An isoleucine sits on a loop of this BadM/Rrf2 family transcriptional regulator from Deferribacterales, its greasy side chain wedged in the sequence between an arginine and a glycine. That loop and a nearby helix, with its mix of charged, polar and hydrophobic residues, made up most of the site for a 77-residue minibinder.

The target: MFSMKTVYALKALQYLAESHNQGNVMISVIAENEGIPKKFLETILLTLKNEGFLTSRIGKGGGYKLALAPNEINLKDIISALEGNIALIPCAVHETGEKKCDQCRDYELCGTRLILTKISERLADVLSSNTLADMIGETEKARQTSSNSFDYMI

The starting binder: SELKAILRPMSEDQVNDVYFAMMQQLSDEYLYRLAEAGEDEAEETVRRRRAIIDEYERRYDAQRQFFADFLDEQERQ

Backbone model:
């Protein structure tokens, strides 16, 4: 399960993606509009900037904005920057999760590791197929199909 | 201050880079201090974590304001 840090990061990124052509957005504006506690947002935005997802300026007209277009930023890259490898358990990683399980008796023949590694890879593939633009698109689809006037008429 | 003298010959892009390098150092220190304080729900642990959070929020704000003021001064000169 992804941490609350990742949930807040995705919320901040969606806000910035929806504001993409409006210049830099101050951290206080992001926090206020998305209801994100400031204590999480400072470190999250720094991580995202360092990973190349955001640019930022200080001073007048300063703040954060996307470094790339929303359709160029996929969810796998975002989540990997915040959580590291996409793995359901610590040892279910492609390269670096060897023998992190306290109950590890035979790493090479561990059926739990083998199947959870395959599942983790499929999750990573799905995440890499979806962008911030797709995430915004899902919000728009939900907004259109959940029109309250139709629901109340039934 | 000594930091202003170091920053004064730098371009705006270089000052921006220094700012974010220093913010990264603060972030690393903050996360280390939080991990050191623990994550259980004991009253003392919660109190320690809250104190750390409050301290670093103030330090982030102070550093941001220092650099913003410096850049404003540079533009007027």

Nothing here was measured: all structures were modelled, and each effect on binding reflects how favorably a prediction rated the interface. Every variant was made from, and compared with, the best binder up to that point, called the working design.

The first variant, E12R+F20I+E57S, came out behind the start in the prediction. It reversed a charge and shrank an aromatic side chain on the binder's second helix, and removed an acid from the third. Neither the start nor the variant could be placed reliably on the target, so no contact explained the loss.

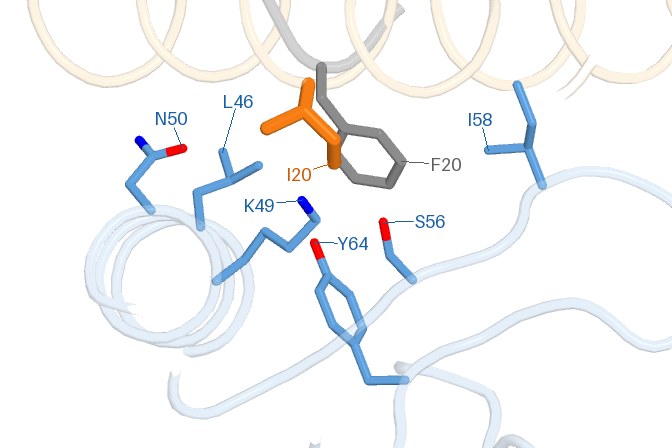
F20I near target Leu46, Lys49, Ser56 and Ile58, with the old side chain in gray, the new one in orange and target residues in blue. Each close-up shows one of several predicted models, with close polar atoms joined by dashes; a bond that most other predictions lack is treated as absent in the text.

E12Q+Y19I+F20Y also fell behind. All on the second helix, these swaps neutralized an acid, traded a ring for a branched side chain and gave the neighboring ring a hydroxyl. The binder's position stayed uncertain, and so did the cause.

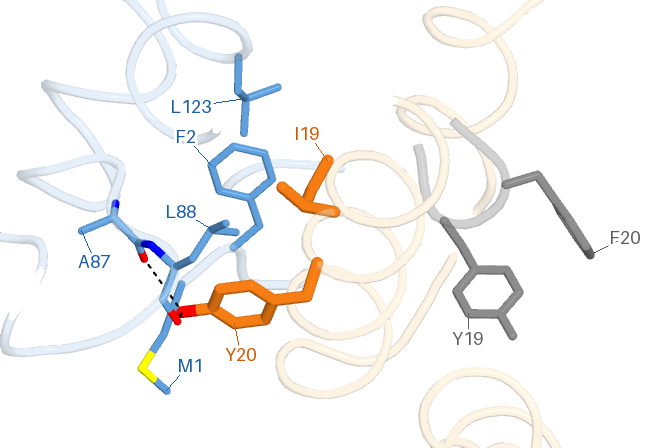
F20Y and Y19I, with the old binder overlaid on the new pose, near target Met1, Phe2, Ala87, Leu88 and Leu123.

On its own, Q24R ranked behind the start. A long, positive side chain replaced a neutral amide on the second helix without giving the binder a definite place to sit.

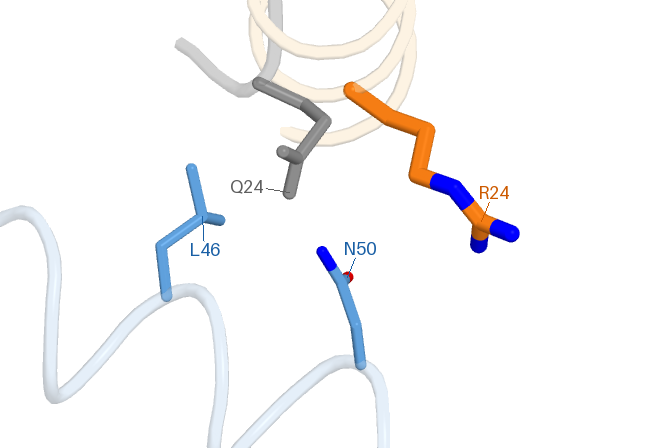
Q24R beside target Leu46 and Asn50.

With N16L+Y30F+E57H, the prediction again put the variant behind. The second helix lost an amide and a hydroxyl, and the third lost a negative charge. There was still no dependable model of the complex to interpret, and the start remained the working design.

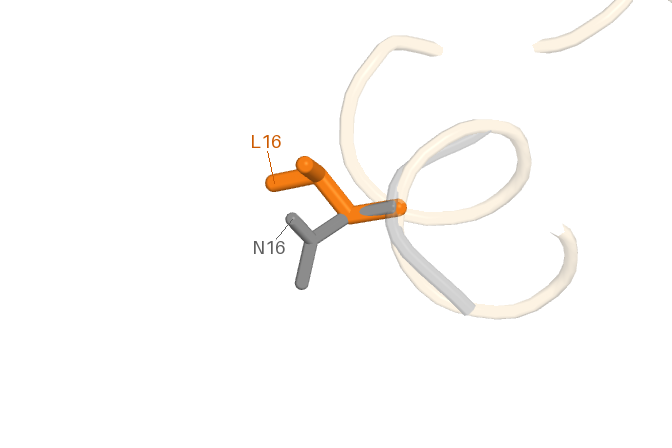
N16L, with the old binder overlaid on the new pose and no target residue close enough to draw.

Y30F+I53E+A68I came out far ahead and became the working design. The binder now settled into a well-defined position. On its second helix, Phe30 lay against target Phe40 and Thr43. On its third, Glu53 rested against target Lys39, and Ile68 met the target's loop isoleucine, Ile58.

Each swap made chemical sense: a ring without a hydroxyl suits a hydrophobic neighbor, an acid suits the surroundings of a lysine, and isoleucine offers more nonpolar surface than alanine. None was tested alone, however, and Y30F had already appeared in a losing combination, so the credit belonged to the set.

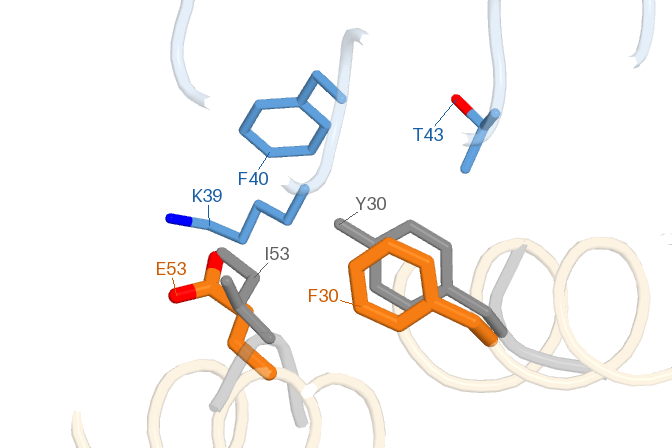
Y30F and I53E with target Lys39, Phe40 and Thr43.

D13E finished behind the new working design. Asp13, on the binder's second helix, had formed a salt bridge with target Arg57, whereas glutamate held no lasting contact. The charge was identical, which suggested that one extra methylene put the acid in the wrong place.

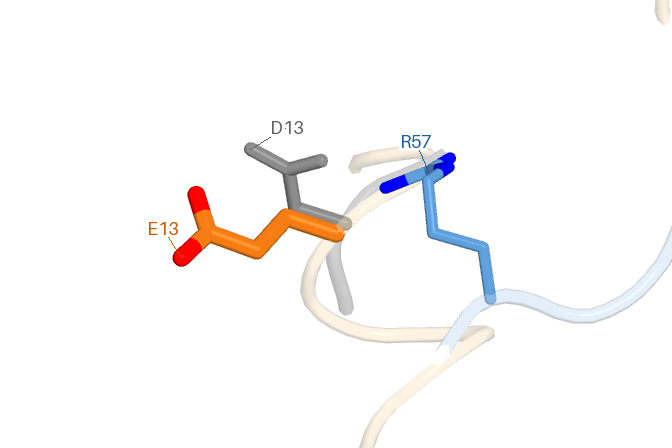
D13E next to target Arg57.

The swap Y56N landed far behind. From the binder's third helix, Tyr56 had leaned on target Lys39 and Glu42 and hydrogen-bonded to the latter. With asparagine, the binder lost its defined position. Asparagine can hydrogen-bond too, but probably lacked the reach and broad face of the ring.

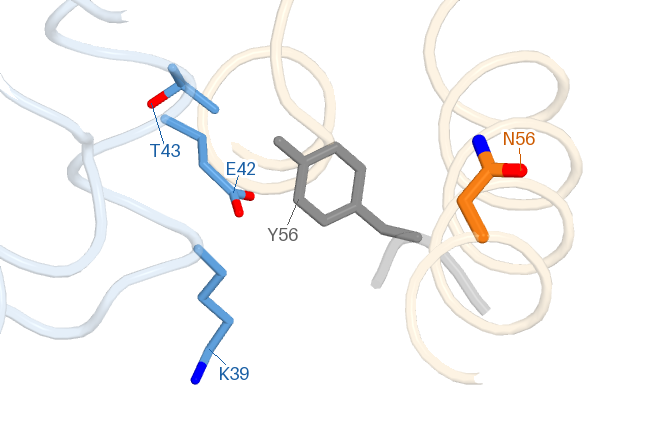
Y56N overlaid on the earlier design's pose, with target Lys39, Glu42 and Thr43.

L31I came out about level and was not kept. Either side chain on the second helix touched target Thr43. Around it, binder Ser27 and Tyr60 gained hydrogen bonds to that threonine, while binder Phe30 lost touch with it and Tyr56 lost its hydrogen bond to target Glu42. The gains and losses may simply have cancelled.

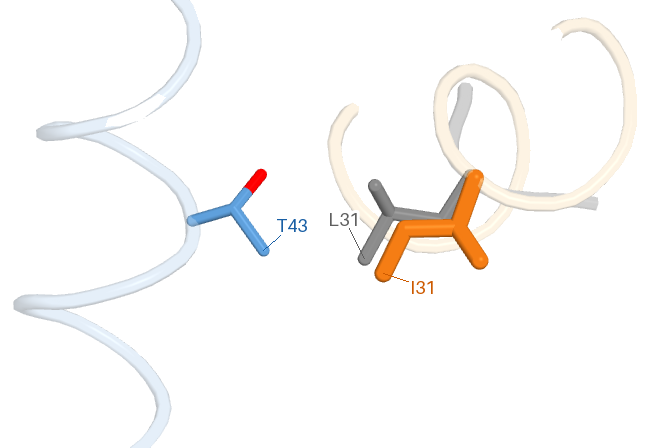
L31I beside target Thr43.

F30Q dropped far behind in the prediction. The binder's ring had covered target Phe40 and Thr43, and with a flexible, polar glutamine in its place the complex became uncertain. This single swap pointed to a need for hydrophobic packing at position 30, though it did not show how much phenylalanine had gained over tyrosine.

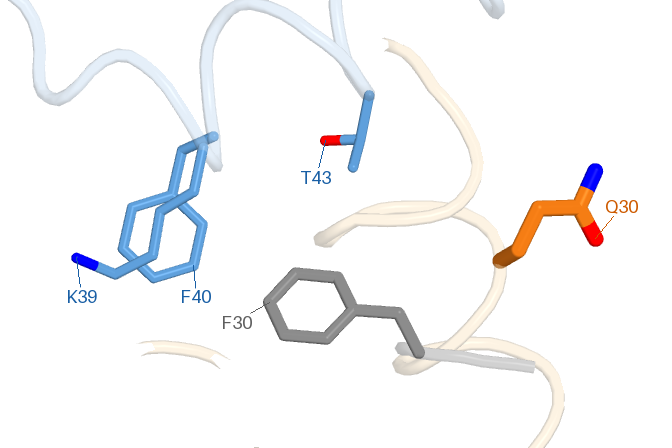
F30Q overlaid on the earlier design's pose, near target Lys39, Phe40 and Thr43.

Y19G, too, came out far behind. Binder Tyr19 had rested against target Ile58, and without it no reliable placement emerged. Glycine removes the side chain and also tends to loosen a helix, so either lost packing or a less stable second helix could have been responsible.

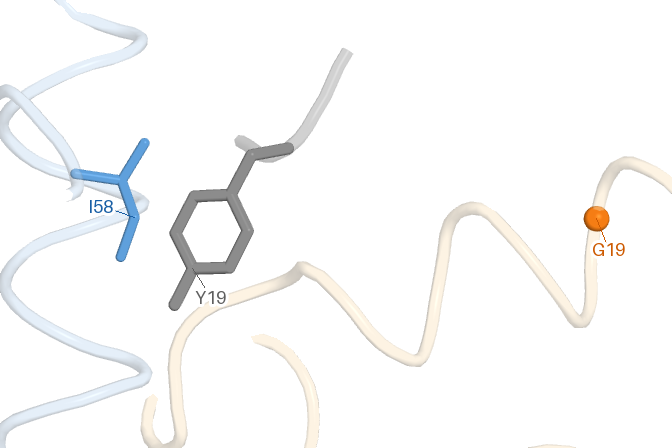
Y19G overlaid on the earlier design's pose, beside target Ile58.

The combination E12I+E57K+Y60F trailed the working design. Binder position 12 only grazed target Arg57 before and after, and the ring at 60 stayed against target Glu42. More changed at 57: glutamate had packed against target Lys39 and hydrogen-bonded to its backbone, while lysine hardly reached it.

Facing one lysine with another may have hurt, even though it removed an acid from the vicinity of target Glu42. New salt bridges, from binder Asp61 to target Lys38 and binder Arg64 to target Glu42, did not rescue the variant, which also lost the hydrogen bond from binder Asn16 to the backbone of target Ser56.

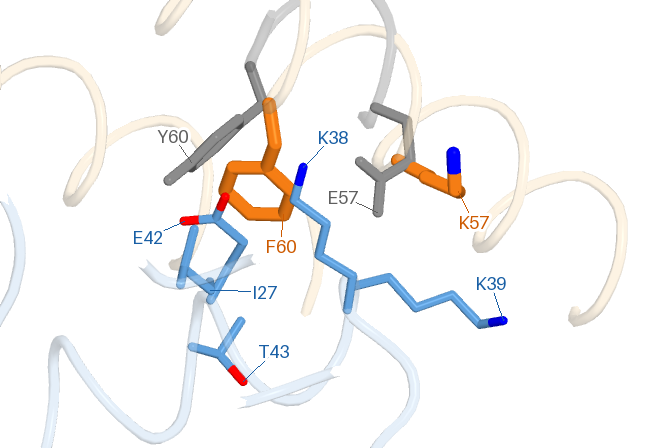
Y60F and E57K among target Ile27, Lys38, Lys39, Glu42 and Thr43.

Q24K came out ahead and was carried into the working design. Binder Gln24 had hydrogen-bonded to target Asn50; lysine instead lay along both Leu46 and Asn50, presumably using the hydrocarbon part of its side chain. Elsewhere, binder Phe20 reached target Ile58 as binder Leu71 eased away from it, and binder Glu57 formed a salt bridge with target Lys39.

The benefit may therefore have been spread across the interface. Arginine at this position had fallen behind, so positive charge alone was a poor explanation, although that swap was made in the starting binder, which had no settled position.

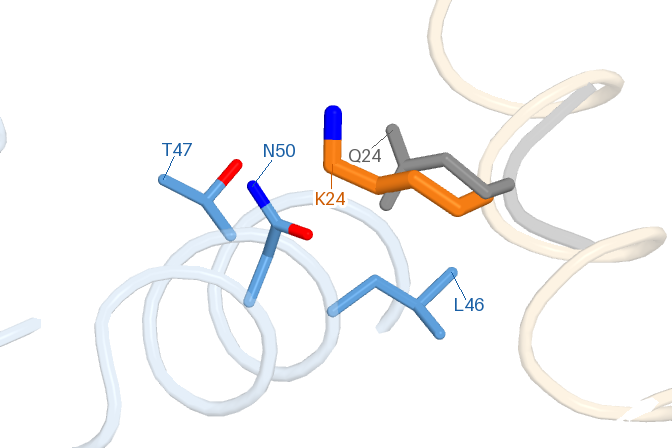
Q24K with target Leu46, Thr47 and Asn50.

K4E left the prediction essentially unchanged and was not adopted. Neither lysine nor glutamate at this spot on the binder's first helix kept up any contact with the target, which probably explained why a full charge reversal mattered so little.

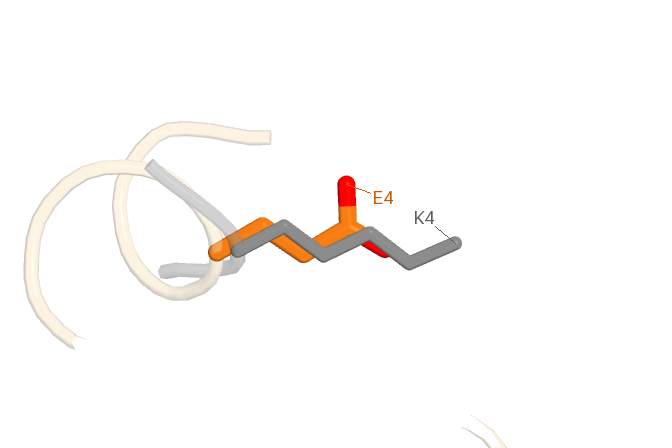
K4E, with no target residue near enough to draw.

E12Q+L31A+L71V ended far behind. Binder positions 12 and 71 stayed at the fringe, just brushing target Arg57 and Ile58 respectively, but Ala31 lost the contact that leucine had made with target Thr43. Binder Phe20 also shifted off target Ile58 toward Leu46 and Tyr64, and binder Phe30 left target Phe40. Since isoleucine had been tolerated at 31, lost bulk there was a plausible cause, though not an isolated one.

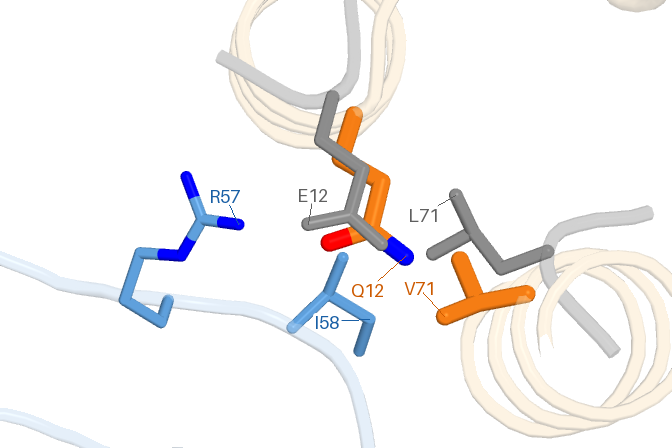
L71V and E12Q near target Arg57 and Ile58.

The prediction placed F20W far behind. Binder Phe20 had nestled among target Lys49, Ser56, Arg57 and Ile58. Tryptophan picked up target Leu46 and Tyr64 but gave up Ile58, and farther along the second helix, binder Lys24, Phe30 and Leu31 came away from target Leu46, Phe40 and Thr43 respectively. The larger ring seemed to find room for itself at the expense of the rest of the helix.

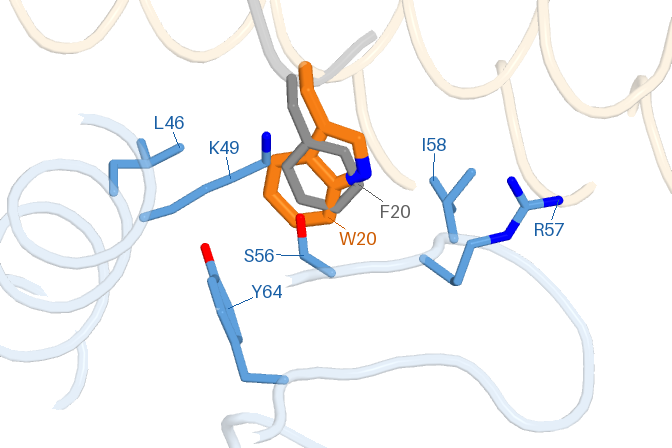
F20W among target Leu46, Lys49, Ser56, Arg57, Ile58 and Tyr64.

E57D came out behind. The shorter acid on the third helix preserved the salt bridge with target Lys39, but sat near the negative charge of target Glu42, and binder Phe30 lost its contact with target Phe40. Glutamate's extra length may have let it reach the lysine with less repulsion in this design.

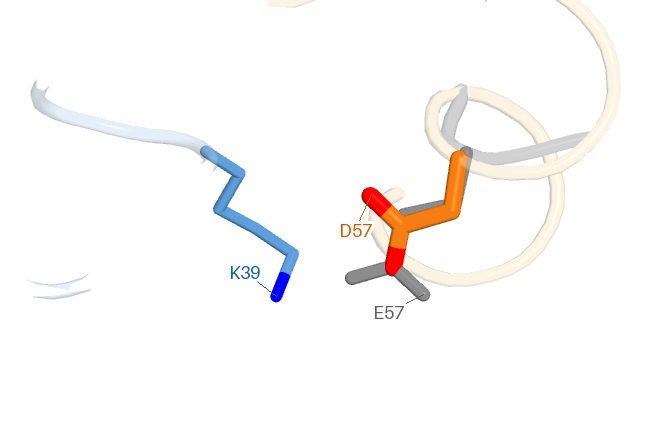
E57D beside target Lys39.

D13L+M23S+R64A fell far behind, with no dependable placement on the target. Before the swaps, binder Asp13 had paired with target Arg57, Met23 had pressed against target Leu46, and Arg64 had only skimmed target Met26 and Ile58. Losing a salt bridge and a hydrophobic contact together was the likeliest explanation, but their shares could not be separated.

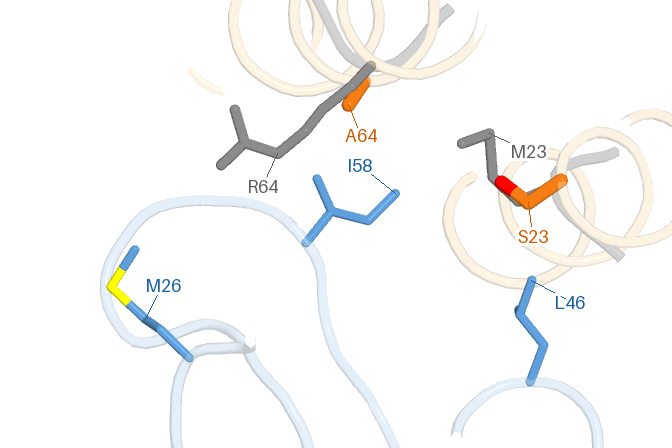
M23S and R64A with target Met26, Leu46 and Ile58.

N16E+F20K+A42S likewise came out far behind and left the binder's position unresolved. Binder Asn16 had hydrogen-bonded to the backbone of target Ser56 and Ile58, and glutamate lacks its ability to donate such bonds. Lysine put a charge where binder Phe20 had packed against the target loop. Ala42, in a binder loop, had made no lasting contact, so suspicion fell mainly on the other two swaps.

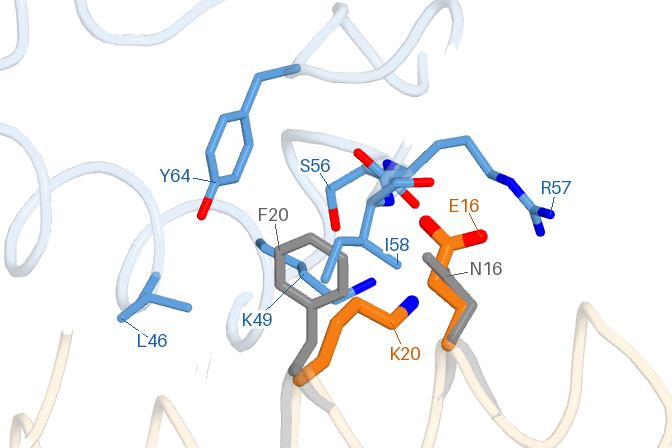
F20K and N16E overlaid on the earlier design's pose, near target Lys49, Ser56, Arg57 and Ile58.

The best design overall was the start plus Q24K+Y30F+I53E+A68I. It came out far ahead of the starting binder, with a confidently predicted interface.

Its sequence: SELKAILRPMSEDQVNDVYFAMMKQLSDEFLYRLAEAGEDEAEETVRRRRAIEDEYERRYDAQRQFFIDFLDEQERQ

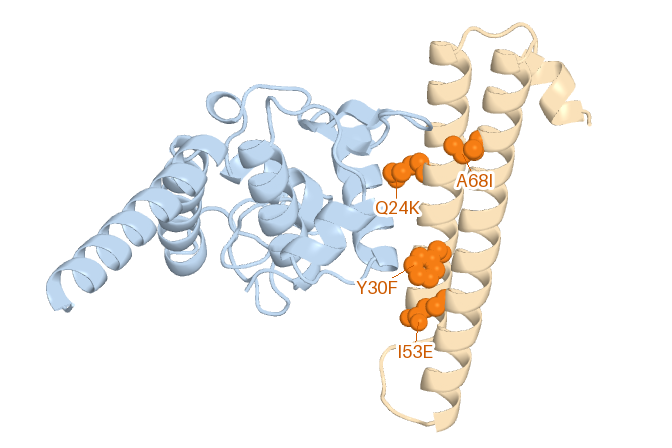
The whole final complex, with the target in pale blue, the binder in pale orange and the side chains that differ from the start as orange spheres.

At the target's loop, the predictions favored hydrophobic cover alongside precisely placed polar groups. Binder Tyr19, Phe20 and Ile68 gathered around target Ile58, with phenylalanine preferred to the larger tryptophan at 20. Next to them, a short acid at binder position 13 paired with target Arg57, and an asparagine at 16 held the loop's backbone.

Along the target's helix, they favored a nonpolar ring at binder position 30 against target Phe40 and Thr43, and leucine or isoleucine at 31. Binder Met23 and Lys24 covered target Leu46. The target's charged Lys39 and Glu42 were best met by tyrosine at binder position 56 and glutamate at 57, with binder Glu53 and Tyr60 packed alongside.

The swaps to avoid, for predicted binding, were those that stripped the rings from binder positions 19, 30 or 56, enlarged the ring at 20, or changed the length of the acids at 13 and 57. Matching the charge was not enough on this target: Arg57 was better served by aspartate, and Lys39 by glutamate.